# Shaping a minibinder against bacterial ATPase P

The target is ATPase P from bacteria, possibly a single domain of it: MIELDIPGFGQRALHHLVLDYNGTLAIDGRIQPGVSSRLSQLKHDLLIHILTADTFGTVRATFGQTDFTVHVLPAGGEREAKAEYVRALGVSSCVCMGNGANDASMLMEAGLSVAVLQPEGVAMAALSSAHILVPGIEAGLDLLLHPTRLKATLRA

The starting design is a minibinder of 66 residues: SELARREARGKVLAKRMMGLADRYGGGKRPKRKSRIFEKQLKTLFAEMSEEQLAKLFADFERQVNQ

Computed backbone of the complex, before any changes:
Amino acid sequence: MIELDIPGFGQRALHHLVLDYNGTLAIDGRIQPGVSSRLSQLKHDLLIHILTADTFGTVRATFGQTDFTVHVLPAGGEREAKAEYVRALGVSSCVCMGNGANDASMLMEAGLSVAVLQPEGVAMAALSSAHILVPGIEAGLDLLLHPTRLKATLRA
Amino acid sequence: SELARREARGKVLAKRMMGLADRYGGGKRPKRKSRIFEKQLKTLFAEMSEEQLAKLFADFERQVNQ
Repeated sequence: MIELDIPGFGQRALHHLVLDYNGTLAIDGRIQPGVSSRLSQLKHDLLIHILTADTFGTVRATFGQTDFTVHVLPAGGEREAKAEYVRALGVSSCVCMGNGANDASMLMEAGLSVAVLQPEGVAMAALSSAHILVPGIEAGLDLLLHPTRLKATLRA
Repeated sequence: SELARREARGKVLAKRMMGLADRYGGGKRPKRKSRIFEKQLKTLFAEMSEEQLAKLFADFERQVNQ
């Protein structure tokens, strides 16, 4: 659990890290450098959830040796399905990260939400829905590894 | 200096981006997010190349005008 008490932002007890796969953890099907090592550190404090539309099992195989939960989204309605998943965990206990338009609903509802500016950009809907914008997924994960950076970014 | 020029550019582009976000969201963006984003955008845009920024803003304009 990561506990935050940030003037102007409020209090959070974060138990879940919810991550979009394509466009966030992986670009062109490839996991971005430094993701695996950071997730290995974060799993000691957070339950890690990977959201994917990949029904072929490639993402499950990628994370098969990990304690991470891989959740396969239904075809069509991904935006609502992501938000429903986060609601089932408890929105206030979730930190969510994403870059796409179909991340907007879960980013809006999460207790802490991070829009990730990737090489291909970031959807305006994701940017408008999040608390924080970071330059790449590594920087996003580093905020959770170094909570002082989070406090400096979010305080009013 | 080069640093000063990049910082000034970052400030101008951050305000432009915030205006685009307002138009996209119909003016309903929560106030807490607007101050956080402007500061972050200023820093991020100061570090990006002109080519990266041109591509990014062309895409943002396209999204707002849909």

The site spans helices, strands and loops. Target M124, L127, I132 and L133 offer nonpolar surface, while the backbone around them offers hydrogen bonding partners. At the start, binder helix 1 lies against target M124, A125 and L127, helix 2 follows the strand containing target I132 and L133, and helix 3 meets target V122 and M124.

All structures and outcomes here are computed rather than measured, with each effect judged from a predicted interface. Every round makes two replacements in the binder and compares the variant with the running best, initially the starting design.

## Helix 2 and the nonpolar centre

Round 1 makes K33->Y + F37->L. K33 touches target H131 and hydrogen bonds to the backbone of target S129, while F37 rests on target L127, A130, H131 and I132. The variant ranks far higher and becomes the running best.

In a shifted pose, Y33 meets target F9 and H131, and L37 meets target L127, I132 and L133. Binder M18 and A21 now reach target L127, and the G25 backbone bonds to target S128. The smaller leucine may let helix 1 settle closer while tyrosine adds aromatic contact, but their contributions cannot be separated.

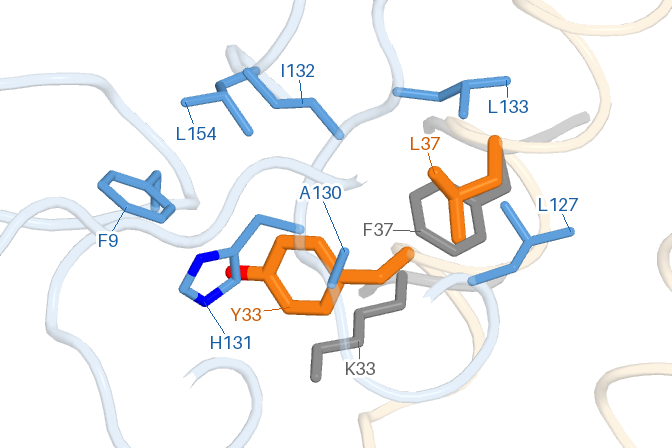
F37->L + K33->Y near target F9, L127 and H131 to L133, with old side chains gray, new ones orange and target residues blue. Dashes in these pictures mark polar contacts in a single prediction; only those that persist from model to model count as bonds in the text.

Round 2 tries Q40->K + F60->Y. Q40 lies against target L133 and hydrogen bonds to its backbone, and F60 covers target M124 and L127. The pair is predicted to be very harmful. No reliable pose emerges, so contacts cannot show whether the new charge or the added hydroxyl is responsible.

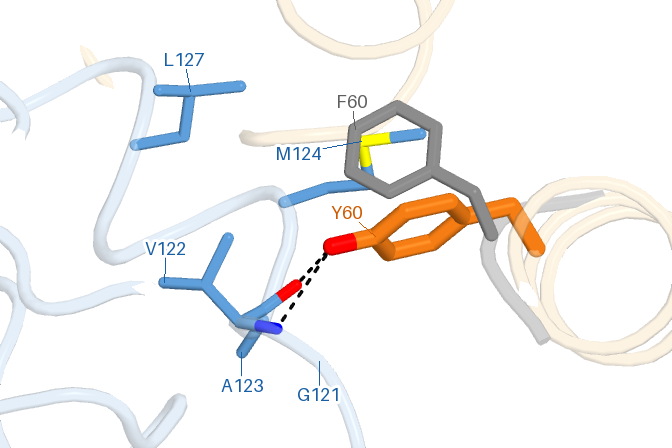
F60->Y beside target V122, M124 and L127.

Round 3 combines A21->L + Q40->D, changing the alanine beside target L127 and the glutamine bonded to target L133. The modelled interaction gets much weaker. The binder shifts, with L21 still on target L127, but D40 has no stable partner and the backbone bonds from G25 and G27 to target S128 disappear. Aspartate cannot donate a hydrogen bond as an amide can, which may account for its disengagement.

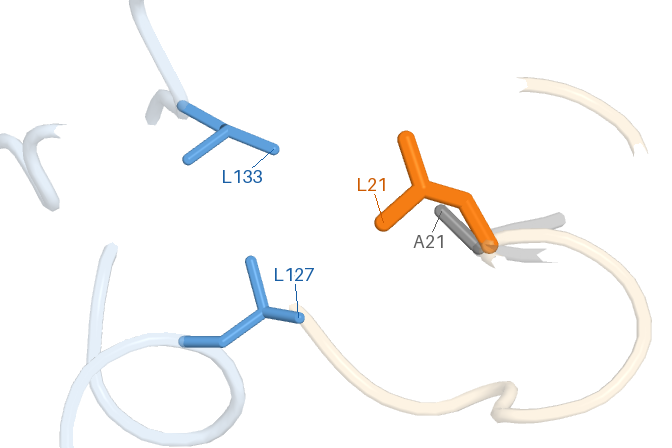
A21->L near target L127 and L133, with the old binder laid onto the new pose.

In round 4, A21->Y + L37->N alters two residues that share target L127, with L37 also touching target I132 and L133. This variant ranks far lower. The pose moves and Y21 spreads over target M124, L127 and S128, whereas N37 makes no lasting contact. A small polar amide is probably a poor match for the hydrocarbon surface that leucine covers.

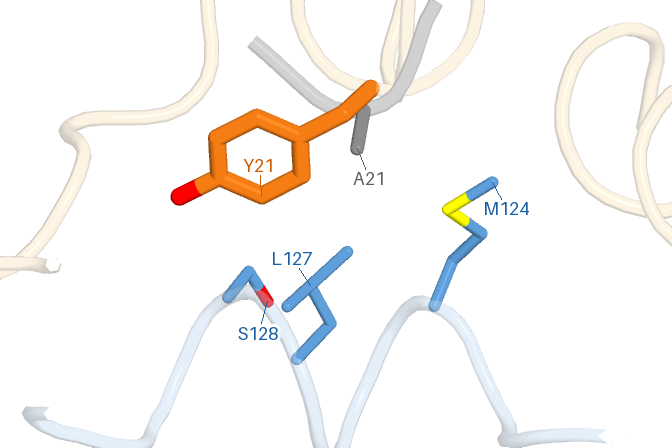
A21->Y against target M124, L127 and S128, with the old binder superimposed on the new pose.

## The target strand and its flanks

Round 5 introduces Q40->W + D59->W. Q40 bonds to the backbone of target L133, while D59 only grazes target E120, G121 and V122. The design underperforms severely in silico and cannot be placed with confidence. Two bulky rings may be hard to accommodate, although neither is tested alone.

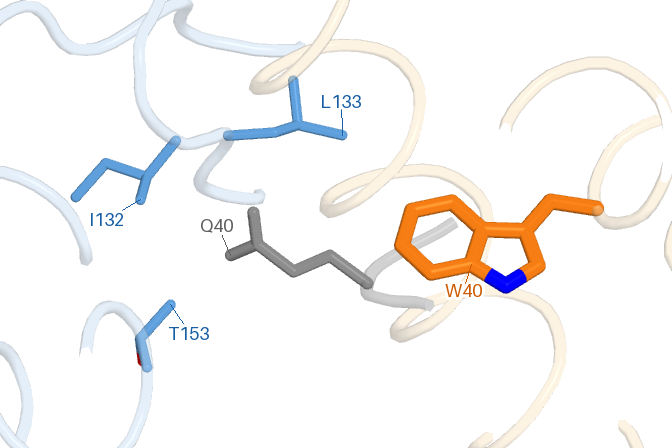
Q40->W near target I132, L133 and T153, with the variant laid onto the earlier pose.

Round 6 makes A21->Y + Q40->E, at the contacts with target L127 and L133 respectively. It ranks far below the running best, with no dependable pose. Glutamate has nearly the shape of glutamine but is charged and lacks its side-chain hydrogen bond donor, a possible liability next to the target backbone.

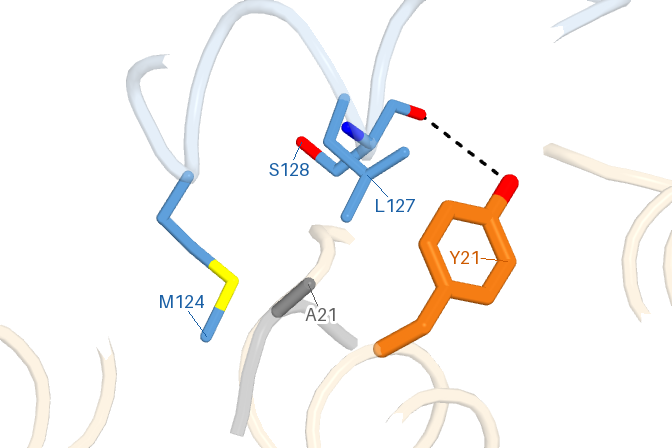
A21->Y beside target M124, L127 and S128.

Round 7 tests Y24->F + E50->D. Y24 leans on target M124, and E50 has no regular contact with the target. The modelled interaction gets weaker.

F24 touches target M124 and A125, and D50 stays uninvolved. Helix 2 gains contacts with target F9, R12 and R155, but binder M18 and A21 leave target L127, and G25 loses its bond to target S128. This mixed exchange does not clearly explain the decline.

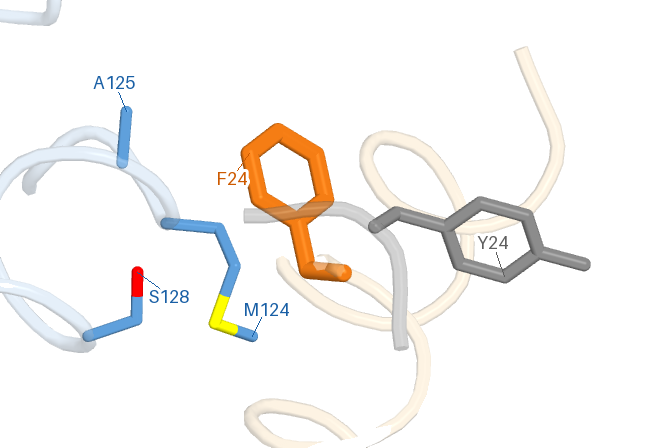
Y24->F beside target M124, A125 and S128.

Round 8 replaces two amides through Q40->F + Q63->R. Q40 bonds to the target backbone at L133, and Q63 does so at V122 and M124. These replacements are predicted to be highly harmful, and the binder's placement becomes uncertain. Phenylalanine has no side-chain group for such a bond and arginine differs in reach, so two attachment points may be disturbed together.

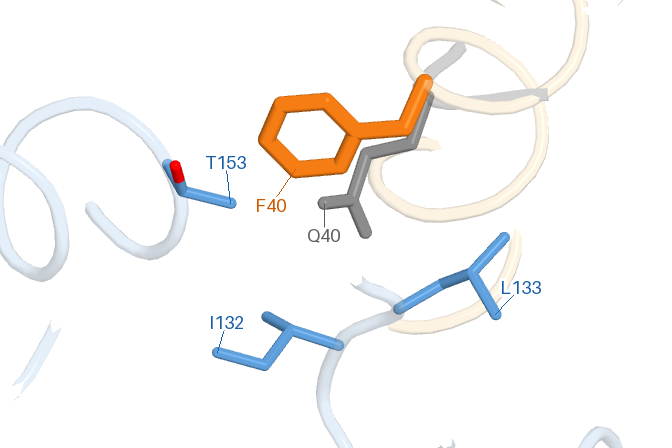
Q40->F near target I132, L133 and T153, with the variant superimposed on the earlier pose.

## Hydrogen bonds to the target backbone

Round 9 makes R29->V + L56->K. From a binder loop, R29 hydrogen bonds to the backbone of target L107, M108, S129 and A130, and also to target S113 and H131. L56 just brushes target L117 and G121. The variant ranks far lower and yields no trustworthy pose. Valine cannot reproduce the arginine's polar network, a plausible cost, though the charge at position 56 may also matter.

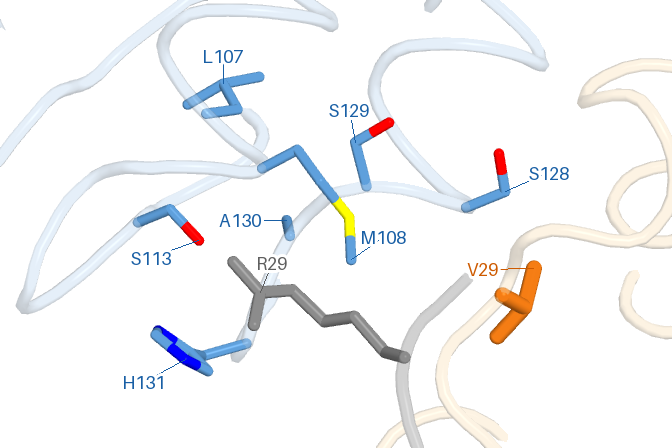
R29->V near target L107, M108, S113 and S128 to H131, with the variant laid onto the earlier pose.

Round 10 applies Y24->K + Q63->D. Both original residues touch target M124, and Q63 also bonds to the backbone of target V122 and M124. The modelled interaction weakens greatly, leaving the arrangement unresolved. Charged groups probably suit this methionine less well than a ring and a neutral amide do.

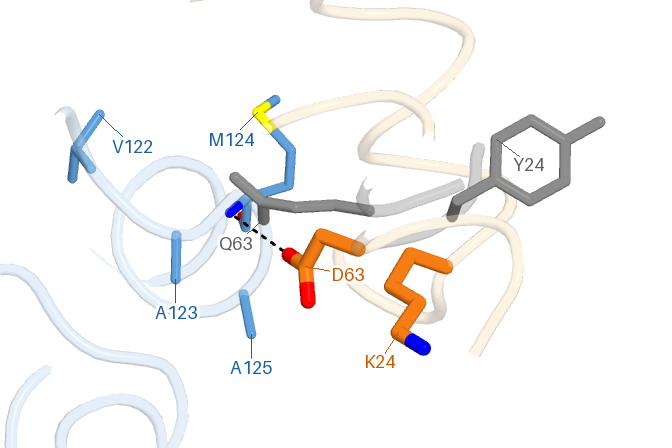
Q63->D + Y24->K around target V122, A123, M124 and A125.

In round 11, the replacements are G25->I + Q40->L. G25 bonds through its backbone to target S128, and Q40 bonds to the backbone of target L133. The pair underperforms by a wide margin in silico, without a well-defined pose. Leucine's lack of a polar tip could be responsible, as could isoleucine's bulk at a former glycine.

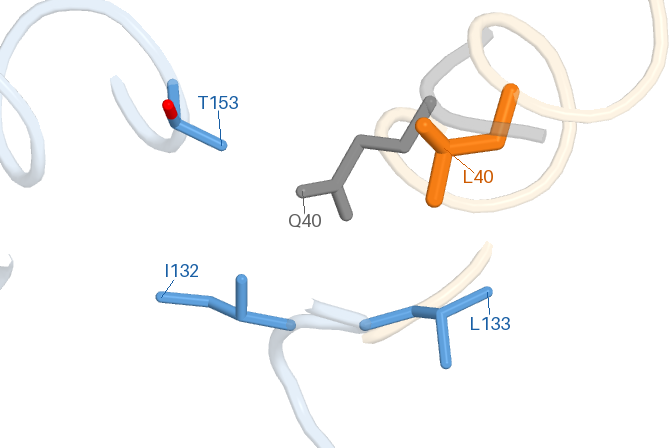
Q40->L beside target I132, L133 and T153.

Round 12 pairs I36->L + Q40->R. I36 lightly touches target H131, I132, T153 and L154, near the bond from Q40 to target L133. The variant ranks lower. R40 preserves that backbone bond, while L36 only skims target T153. The preserved bond may help explain a milder decline than in the earlier variants at position 40, but the accompanying replacements differ.

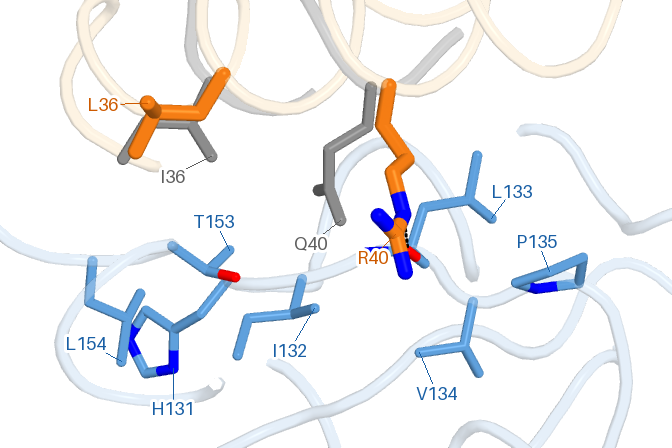
Q40->R + I36->L near target H131 to P135, T153 and L154.

Round 13 exchanges two arginines with R29->V + R32->S. R29 holds its network around target M108 and S129 to H131, and R32 bonds to the backbone of target G8 and L154. The change is predicted to do substantial harm, and no convincing pose results. Both variants containing V29 fare poorly, which suggests a role for this arginine without isolating it.

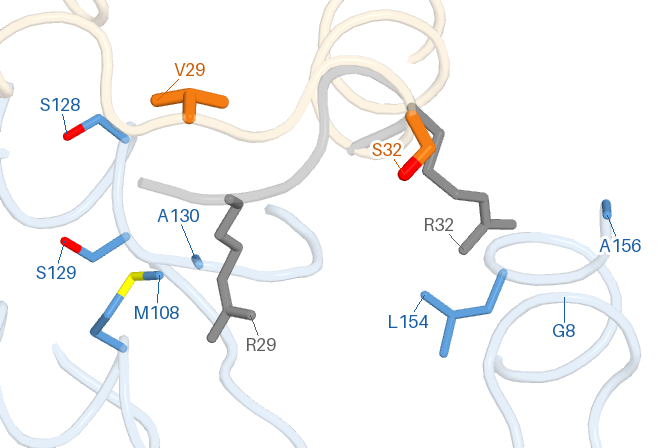
R29->V + R32->S near target G8, M108, S129, A130 and L154, with the variant overlaid on the earlier pose.

## Side chains around target L127 and L133

Round 14 makes A21->Y + L37->V. A21 touches target L127, and L37 spans target L127, I132 and L133. The pair is predicted to be harmless, ranking about level, and the running best is retained.

Y21 contacts target L127 and S128, while V37 keeps only target L127. This variant differs from that of round 4 solely at position 37, so with Y21 present, valine ranks far above asparagine. The likely reason is that valine maintains a nonpolar contact.

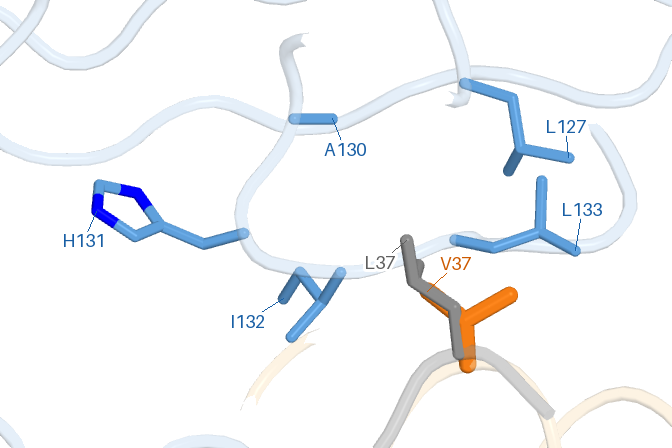
L37->V beside target L127 and A130 to L133.

Round 15 shortens two side chains with I36->S + L56->A. I36 has only glancing contact with target H131, I132, T153 and L154, as L56 does with target L117 and G121. The design ranks far lower and has no reliable placement. Such light contacts do not explain the loss, so these residues may also support the binder's own fold.

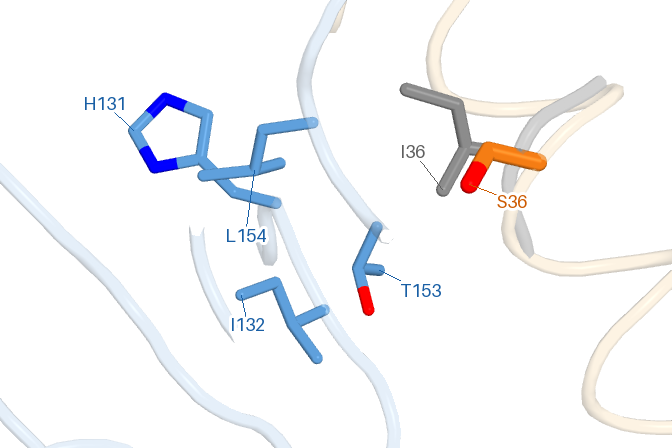
I36->S near target H131, I132, T153 and L154.

Round 16 tries A21->V + Q40->N, changing the contact with target L127 and the residue bonded to target L133. The modelled interaction gets stronger, and both replacements join Y33 and L37 in the running best.

V21 touches target L127 and S128. N40 keeps the backbone bond to target L133 while resting against target I132 and T153. Binder Y33 gains a bond to target R12, and R29 bonds to target S128 as G25 and G27 release it. A shorter amide and a slightly larger nonpolar group may fit more closely, though neither can take the credit alone.

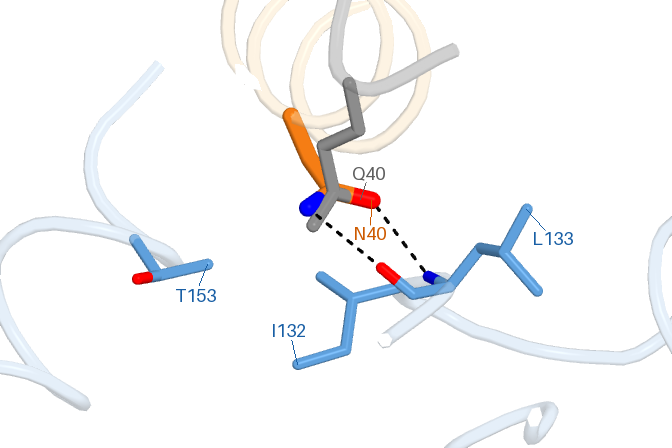
Q40->N beside target I132, L133 and T153.

Round 17 introduces L44->E + L56->F. L44 lies on target L133 and P135, and L56 now rests on target L117. The variant underperforms heavily in silico. E44 retains only target P135, while F56 touches target L117 and L133. Binder N40 loses target T153, and Q63 and V64 no longer lie against target M124. A charge on a nonpolar patch may be costly, and the larger ring may disturb helix 3.

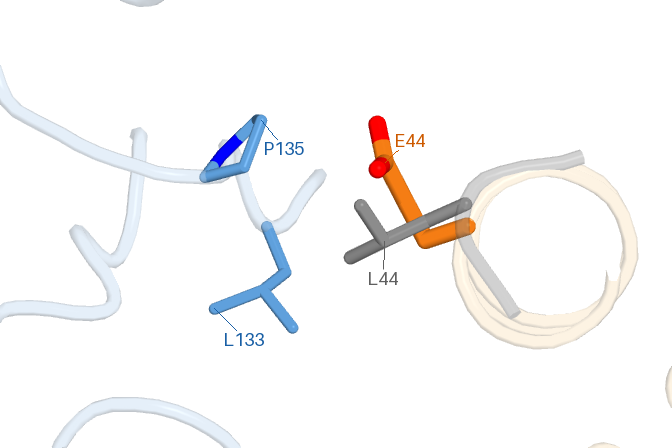
L44->E beside target L133 and P135.

Round 18 tests N40->H + K55->V. N40 touches target I132 and T153 and bonds to target L133, whereas K55 has no persistent target partner. This design ranks far lower. H40 keeps those contacts, including the backbone bond, and V55 remains off the interface. The contacts leave the result unexplained, and the bond alone evidently does not secure a high rank.

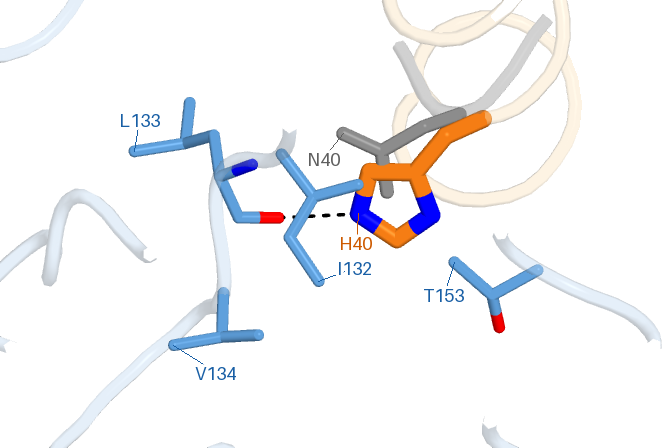
N40->H among target I132, L133, V134 and T153.

## The surface around target M124

Round 19 makes G25->T + F60->Q. G25 has no consistent target contact in the running best, and F60 covers target V122, M124 and L127. The variant outperforms the running best in silico and takes its place.

T25 grazes target S128, while Q60 stays against target M124 and adds a hydrogen bond to the backbone of target V122. That bond may outweigh the lost aromatic surface, although threonine could also contribute.

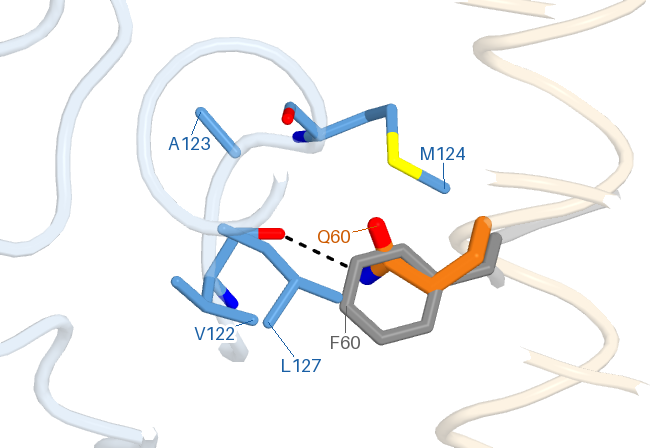
F60->Q beside target V122, A123, M124 and L127.

## The whole interface

The overall best design comes from round 19 and carries A21->V + G25->T + K33->Y + F37->L + Q40->N + F60->Q. It ranks far above the start, and its interface is predicted with confidence.

Its sequence is: SELARREARGKVLAKRMMGLVDRYTGGKRPKRYSRILEKNLKTLFAEMSEEQLAKLFADQERQVNQ

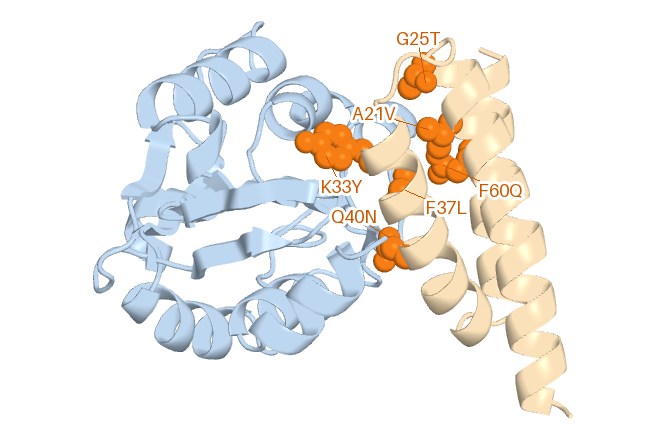
The final complex, with the target pale blue, the binder pale orange and side chains that differ from the start as orange spheres.

The predictions favor a nonpolar centre. Binder M17, V21 and L37 cover target L127, binder L41 and L44 cover target L133, and binder Y24 and V64 meet target M124. At the edges, binder Y33 and I36 lie against target F9, while binder M48 and L56 touch target L117. The evidence is most direct at position 37, where a modest aliphatic side chain is preferred to a polar amide.

Around this centre, the predictions favor side chains that hydrogen bond to the target backbone: asparagine at binder position 40 for target L133, glutamines at 60 and 63 for target V122 to M124, and arginine at 29 for target S128 and A130. They disfavor charged, aromatic or purely nonpolar residues at binder position 40, charges at 24, 44, 56 and 63, and shortening of R29, R32, I36 or L56. Because replacements come in pairs, these cautions are inferences from combinations. Overall, the modelled target prefers compact nonpolar contacts bordered by neutral amides that reach its backbone.